Substitutions in a minibinder against a Hydroidolina GSKIP domain-containing protein

Target sequence: MAEESNLLQEVDLLIKDVQFALNVIKLSDILPQSPNEVYLNIETKETEKFTIQLTSQGFKVVAHQFDQNDENGSAKYPTPFETINALLEHISPSFVELFGNALKQKLEALQSAQDAENE

Starting binder sequence: MSEITILFYLFREILRQIGDKEMERELIEAYREYQSSNDEETRRRAKNFLYELFSKLMRKLSQ

A model of the two together, with the target as the first chain:
């Protein structure tokens, strides 16, 4: 589909959206990239490393190391995840907590600003 | 499951504070579909849609 030519363009926004919850997220410099098949290196806060294949099918775990595409790399997570958030929820136990903490900080800032305006 | 519920309530309260009633309504409808689905595939799709809304809101708040 025409949307497949946008995978590389989408990656920059995707990285910015979730990097707060990760030690590393960046394109692989080693694995071949194309508009229809993108490889990301992810290290979670738990220090677990992954290579993620992004295609029109979603985000697929293809290795438990950086810069690899292993035959058995998808054994633990055989179905591609539809979104980066769904992927991270499954491979990073702390992801939702980190997300929640960031949201709590934003909510506290909003409430503090509103309280100051009302007083 | 309980974790997504925590995120839902935080996002709902933020949307109330900023006054985005349309996105709040979309969030509530998506969450209700998630909670009420009896089918694993429907529930997974509804959860994925919730995360899309979460990402959209996070971008809005970062500006």
């Amino acid at each position: 589909m025409a949307e497949e030519s946008n995978l590389l363009q989408e990656v920059d926004l995707l990285i910015k959206d979730v990097q707060f919850a990760l030690n590393v997220i960046k394109l692989s410099d080693i694995l071949p990239q194309s508009p229809n098949e993108v490889y990301l290196n992810i290290e979670t806060k738990e220090t677990e490393k992954f290579t993620i294949q992004l295609t029109s099918q979603g985000f697929k775990v293809v290795a438990h190391q950086f810069d690899q595409n292993d035959e058995n790399g998808s054994a633990k997570y055989p179905t591609p995840f539809e979104t980066i958030n769904a992927l991270l929820e499954h491979i990073s136990p702390s992801f939702v907590e980190l997300f929640g903490n960031a949201l709590k900080q934003k909510l506290e800032a909003l409430q503090s600003a509103q309280d100051a305006e009302n007083e | 499951m309980s974790e997504i519920t925590i995120l839902f309530y935080l996002f709902r309260e933020i949307l109330r504070q900023i006054g985005d009633k349309e996105m709040e309504r979309e969030l509530i409808e998506a969450y209700r579909e998630y909670q009420s689905s009896n089918d694993e595939e429907t529930r997974r799709r509804a959860k994925n849609f919730l995360y899309e809304l979460f990402s959209k809101l996070m971008r809005k708040l970062s500006q």

The site on the GSKIP domain-containing protein had a largely hydrophobic helical face, from V96 to L110, and a polar portion including D17, E82, N85 and E89. The 63-residue binder met it with helices 1 and 3. All structures and changes in binding were predicted by computer, with nothing measured in the lab. Each step was made on, and compared with, the best design so far, called the parent sequence.

Step 1. E13->I replaced a glutamate in binder helix 1 that lay against target L107. The variant ranked far lower. It had no reliable predicted pose, so contacts could not explain the drop.

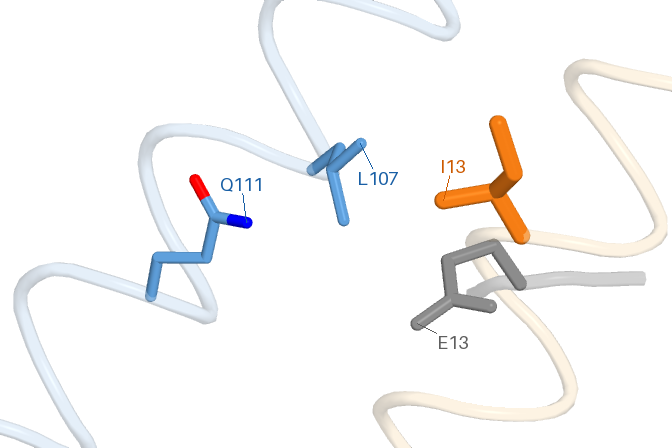
Binder E13->I near target L107 and Q111, with the old side chain gray, the new one orange and target residues blue. In every panel, a dashed line is a polar contact in that particular model; some don't hold up in repeat predictions, and the text doesn't count them.

Step 2. E3->W, Y51->N and R59->K were made together. Binder E3 had touched target V96 near the like-charged E89, Y51 had packed against N85 and hydrogen-bonded to E89, and R59 had touched L13 and formed a salt bridge with D17. The combination ranked far lower. The binder could not be placed with confidence, and no single substitution could be blamed.

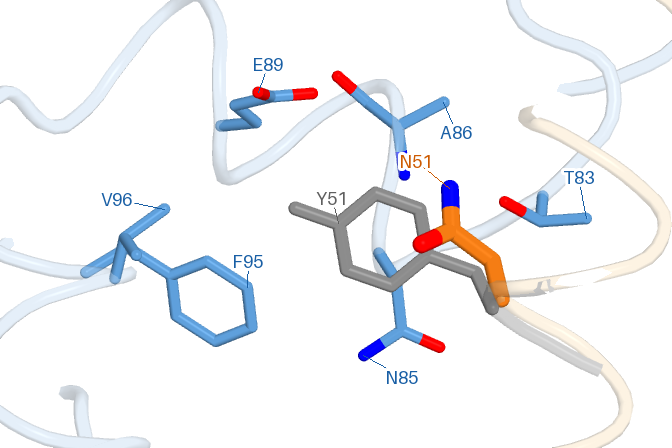
Binder Y51->N, overlaid on the parent's pose, near target N85, E89 and F95.

Step 3. E3->A removed the binder glutamate beside target V96 and E89. This design ranked lower. Alanine still touched V96, but binder I14 lost target L110 and binder R59 lost target L13. Those losses may have outweighed any relief of charge repulsion.

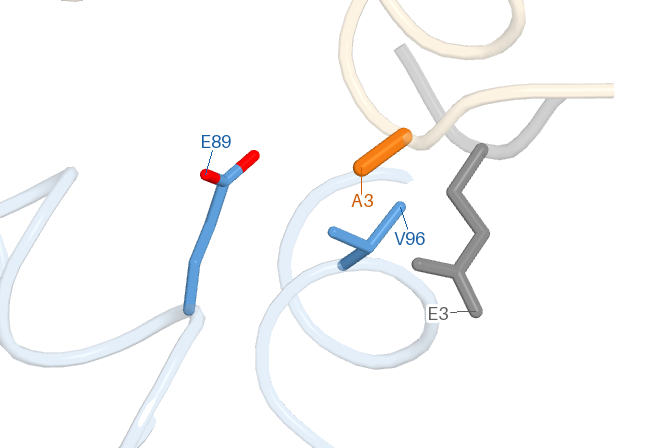
Binder E3->A with target E89 and V96.

Step 4. L7->Q put an amide in helix 1 where leucine had rested on target V96 and F99. It ranked lower than the parent sequence. Glutamine met F99 and L103 instead, and binder L10 lost target G100 amid other shifts. A polar group probably suited this hydrophobic patch poorly.

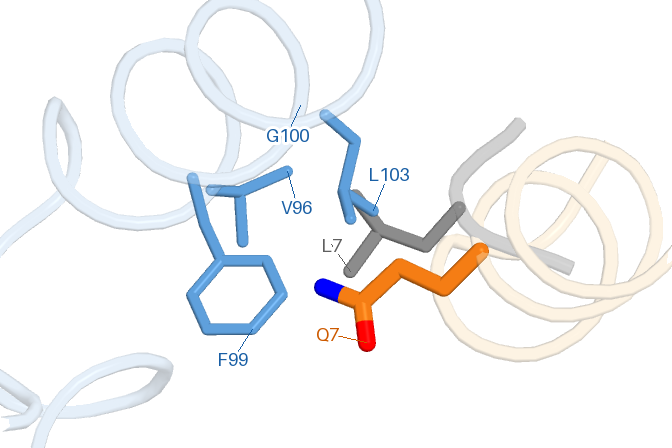
Binder L7->Q with target V96, F99 and L103.

Step 5. E3->G and S55->F changed the binder glutamate near target V96 and E89 and a helix 3 serine hydrogen-bonded to target N85. The pair ranked far higher and became the parent sequence. G3 only grazed V96, while F55 nestled against target D17, V18, I84 and F99. Binder N48 gained hydrogen bonds to target T83 and N85. Burial of the new ring was the likeliest benefit, although neither substitution was tested alone.

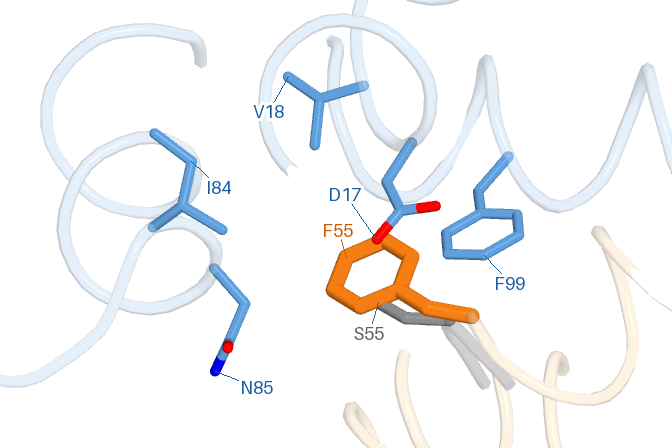
Binder S55->F with target D17, V18, I84, N85 and F99.

Step 6. F55->Y added a hydroxyl to the ring lying against target D17, V18, I84 and F99. Tyrosine ranked lower. It hydrogen-bonded to N85 but lost I84, and binder N48 lost its bonds to target T83 and N85. The hydroxyl may have drawn the ring from its hydrophobic seat and competed with N48.

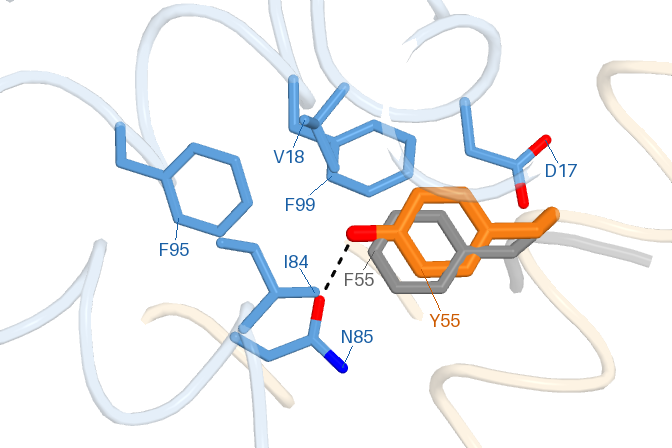
Binder F55->Y with target V18, I84, N85 and F99.

Step 7. L7->W enlarged the binder side chain on target V96 and F99, and the result ranked far lower. Tryptophan touched F99 and L103 but not V96, and binder L10 lost target G100. The indole was probably too bulky for this space.

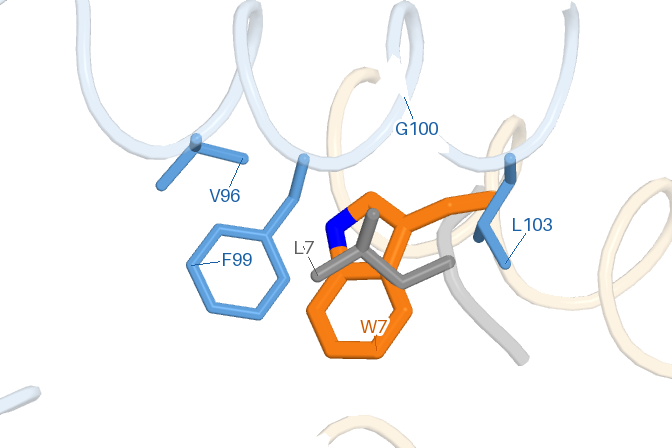
Binder L7->W with target V96, F99, G100 and L103.

Step 8. F11->L replaced a helix 1 ring that contacted target F99 and L103. The design ranked far lower. Leucine kept only L103, while in binder helix 3, M58 lost target F99, N48 lost its bond to target E82, and F54 gained target F20, A102 and L103. This rearrangement suggested that the branched side chain fitted awkwardly.

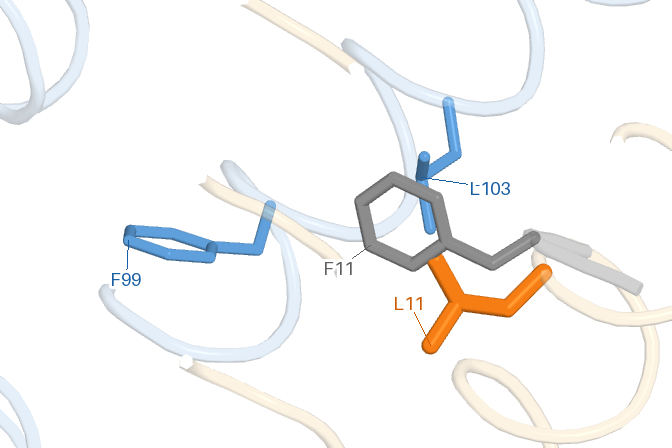
Binder F11->L with target F99 and L103.

Step 9. L10->F and I14->M altered neighboring turns of helix 1, where L10 had touched target G100, L103 and K104, and I14 had touched L103, L107 and L110. Together they ranked far lower. F10 lost K104, M14 met only K106 and L107, and binder I18 lost target L110. Either substitution may have spoiled the close fit between the helices.

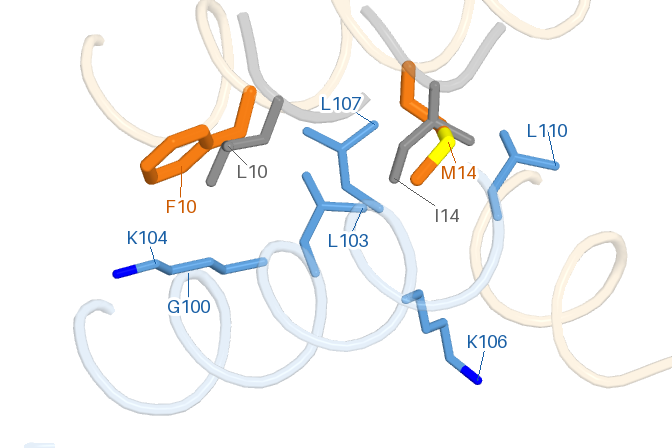
Binder L10->F and I14->M with target G100, L103, K104, L107 and L110.

Step 10. L7->K introduced a positive charge where leucine had met target V96 and F99. Lysine ranked far lower. It lay against G100 and L103 instead, and binder F11 and F55 both lost target F99. The cost of burying a charge probably disturbed the surrounding packing.

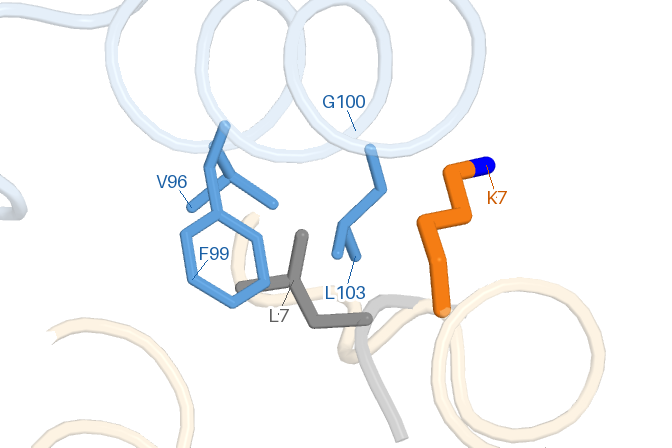
Binder L7->K with target V96, F99, G100 and L103.

Step 11. I4->Y, Y51->K and L61->F came together. Binder I4 had no persistent target contact, Y51 had packed against target N85, E89, F95 and F99 with a hydrogen bond to E89, and L61 had touched K106. This set ranked far lower. No dependable pose emerged, leaving the cause unresolved.

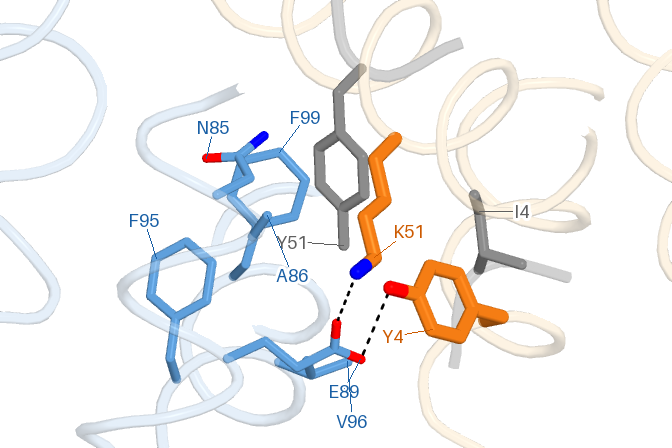
Binder Y51->K and I4->Y with target N85, E89, F95 and F99.

Step 12. Y51->L alone replaced the binder tyrosine spanning target N85, E89, F95 and F99. It ranked far lower than the parent sequence. Leucine merely brushed N85 and E89. Binder E52 gained a hydrogen bond to target N85, but binder N48 lost those to E82 and T83. The position seemed to need tyrosine's reach, its hydroxyl, or both.

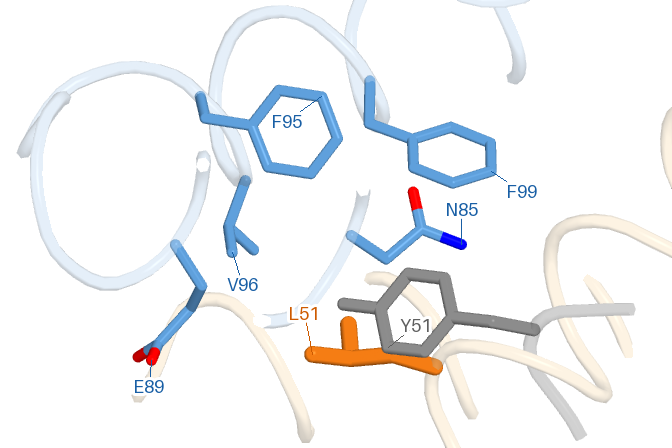
Binder Y51->L with target N85, E89, F95 and F99.

Step 13. F11->M exchanged the ring on target F99 and L103 for a flexible, unbranched side chain. Methionine ranked higher and was carried forward. It made no lasting target contact, but binder L7 gained target L103. Position 11 may therefore have acted through its neighbors, with methionine letting them settle in a way leucine had not.

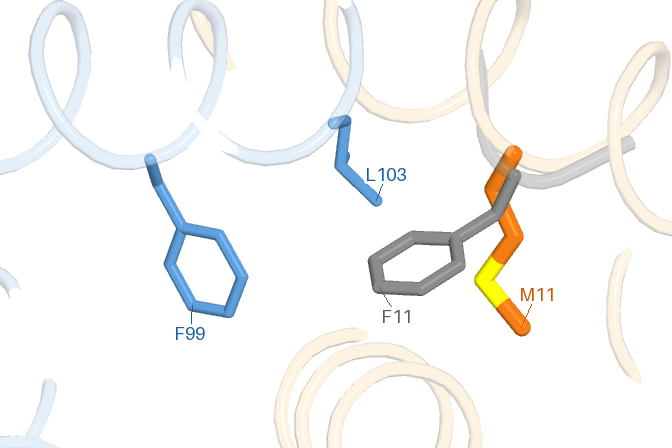
Binder F11->M with target F99 and L103.

Step 14. Q17->L, L27->A and F54->L changed each binder helix. Q17 had skimmed target L107, L110 and Q111, L27 had no regular target contact, and F54 had rested on F99. Ranking higher, this variant became the parent sequence. Binder L17 kept the light contacts and added target Q114, A27 stayed off the interface, and L54 reached both F99 and L103. Better hydrophobic packing was plausible, but the contributions could not be separated.

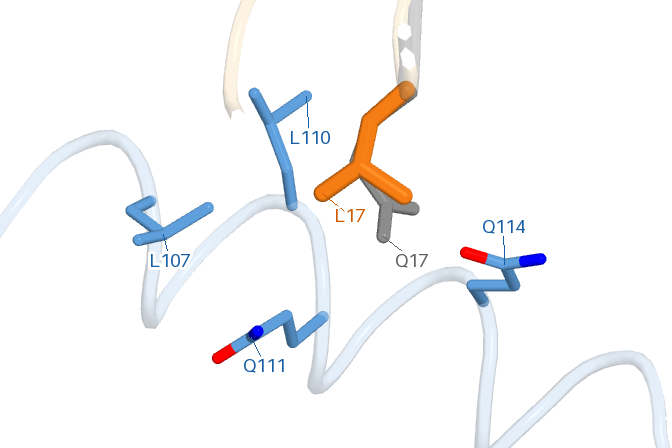
Binder Q17->L with target L107, L110, Q111 and Q114.

Step 15. L7->R replaced the leucine that now touched target V96, F99 and L103. The variant ranked far lower. Arginine kept those contacts and formed a salt bridge with target E89, while binder L10 lost target G100. The ion pair apparently did not repay the cost of a large, charged group on a hydrophobic patch.

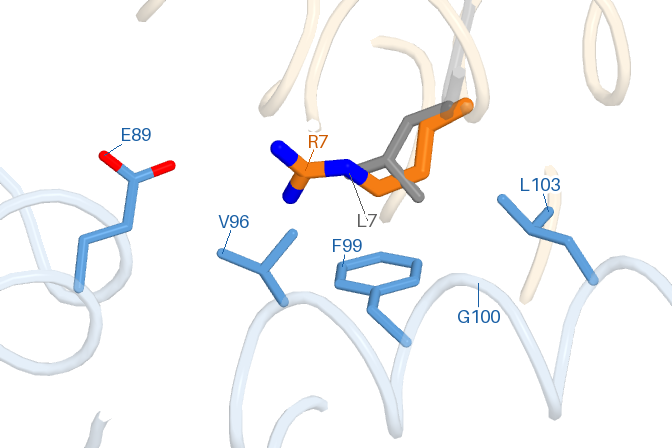
Binder L7->R with target E89, V96, F99 and L103.

Step 16. E26->Q and E41->D changed binder residues with no stable target contact, and S62->N changed a loop residue that grazed target K106. The design ranked about level with the parent sequence, which was retained. N62 hydrogen-bonded to K106, but such a peripheral bond probably offered little over bonding to water.

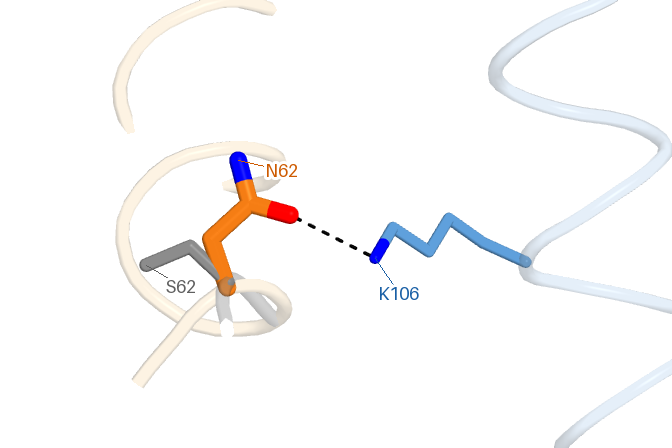
Binder S62->N with target K106.

Step 17. I18->M and F55->M replaced the binder isoleucine on target L110 and the ring against target D17, V18, I84 and F99. The pair ranked lower. M18 scarcely reached L110, M55 lost V18 and I84, and binder N48 lost its bonds to target T83 and N85. Methionine seemed to fill both sites less well, though either could have caused the drop.

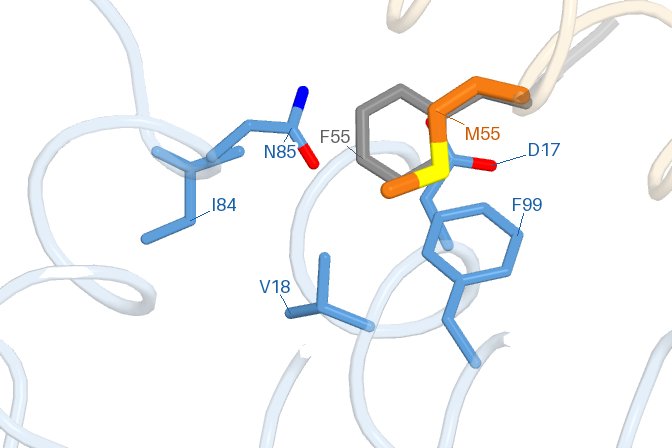
Binder F55->M with target D17, V18, I84 and F99.

The best design came from step 14 and carried E3->G, F11->M, Q17->L, L27->A, F54->L and S55->F. It ranked far higher than the start, and its interface was predicted with confidence.

Final binder sequence: MSGITILFYLMREILRLIGDKEMEREAIEAYREYQSSNDEETRRRAKNFLYELLFKLMRKLSQ

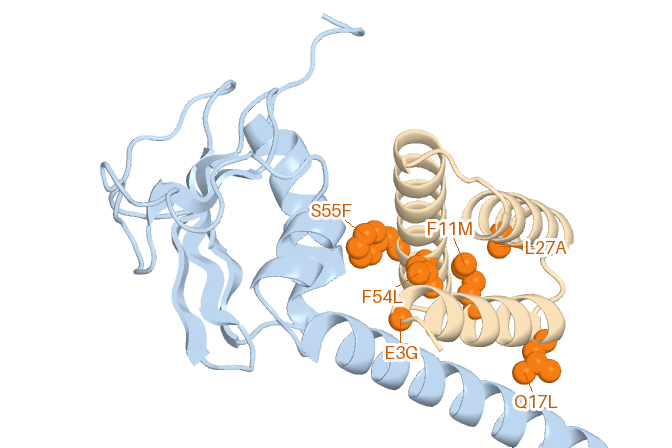
The final complex, with the target pale blue, the binder pale orange and side chains that differ from the start as orange spheres.

The predictions favored a row of aliphatic side chains on binder helix 1, namely L7, L10, I14 and I18, along the target face from V96 to L110. They also preferred glutamate to isoleucine at binder position 13, and methionine to phenylalanine or leucine at 11. On helix 3 they favored tyrosine at 51, reaching target F95 and F99 while bonding to E89, and phenylalanine at 55, against target V18 and I84. Binder L54, M58 and L61 extended the packing over target F99, L103 and K106. Around this core, binder R44, K47 and R59 paired with target E82, E89 and D17, and binder N48 bonded to target T83 and N85, though none of these polar binder residues was varied alone. The predictions disfavored polar, charged or bulky residues at binder position 7, loss of the tyrosine at 51, a hydroxyl on the ring at 55, and phenylalanine at 10 combined with methionine at 14.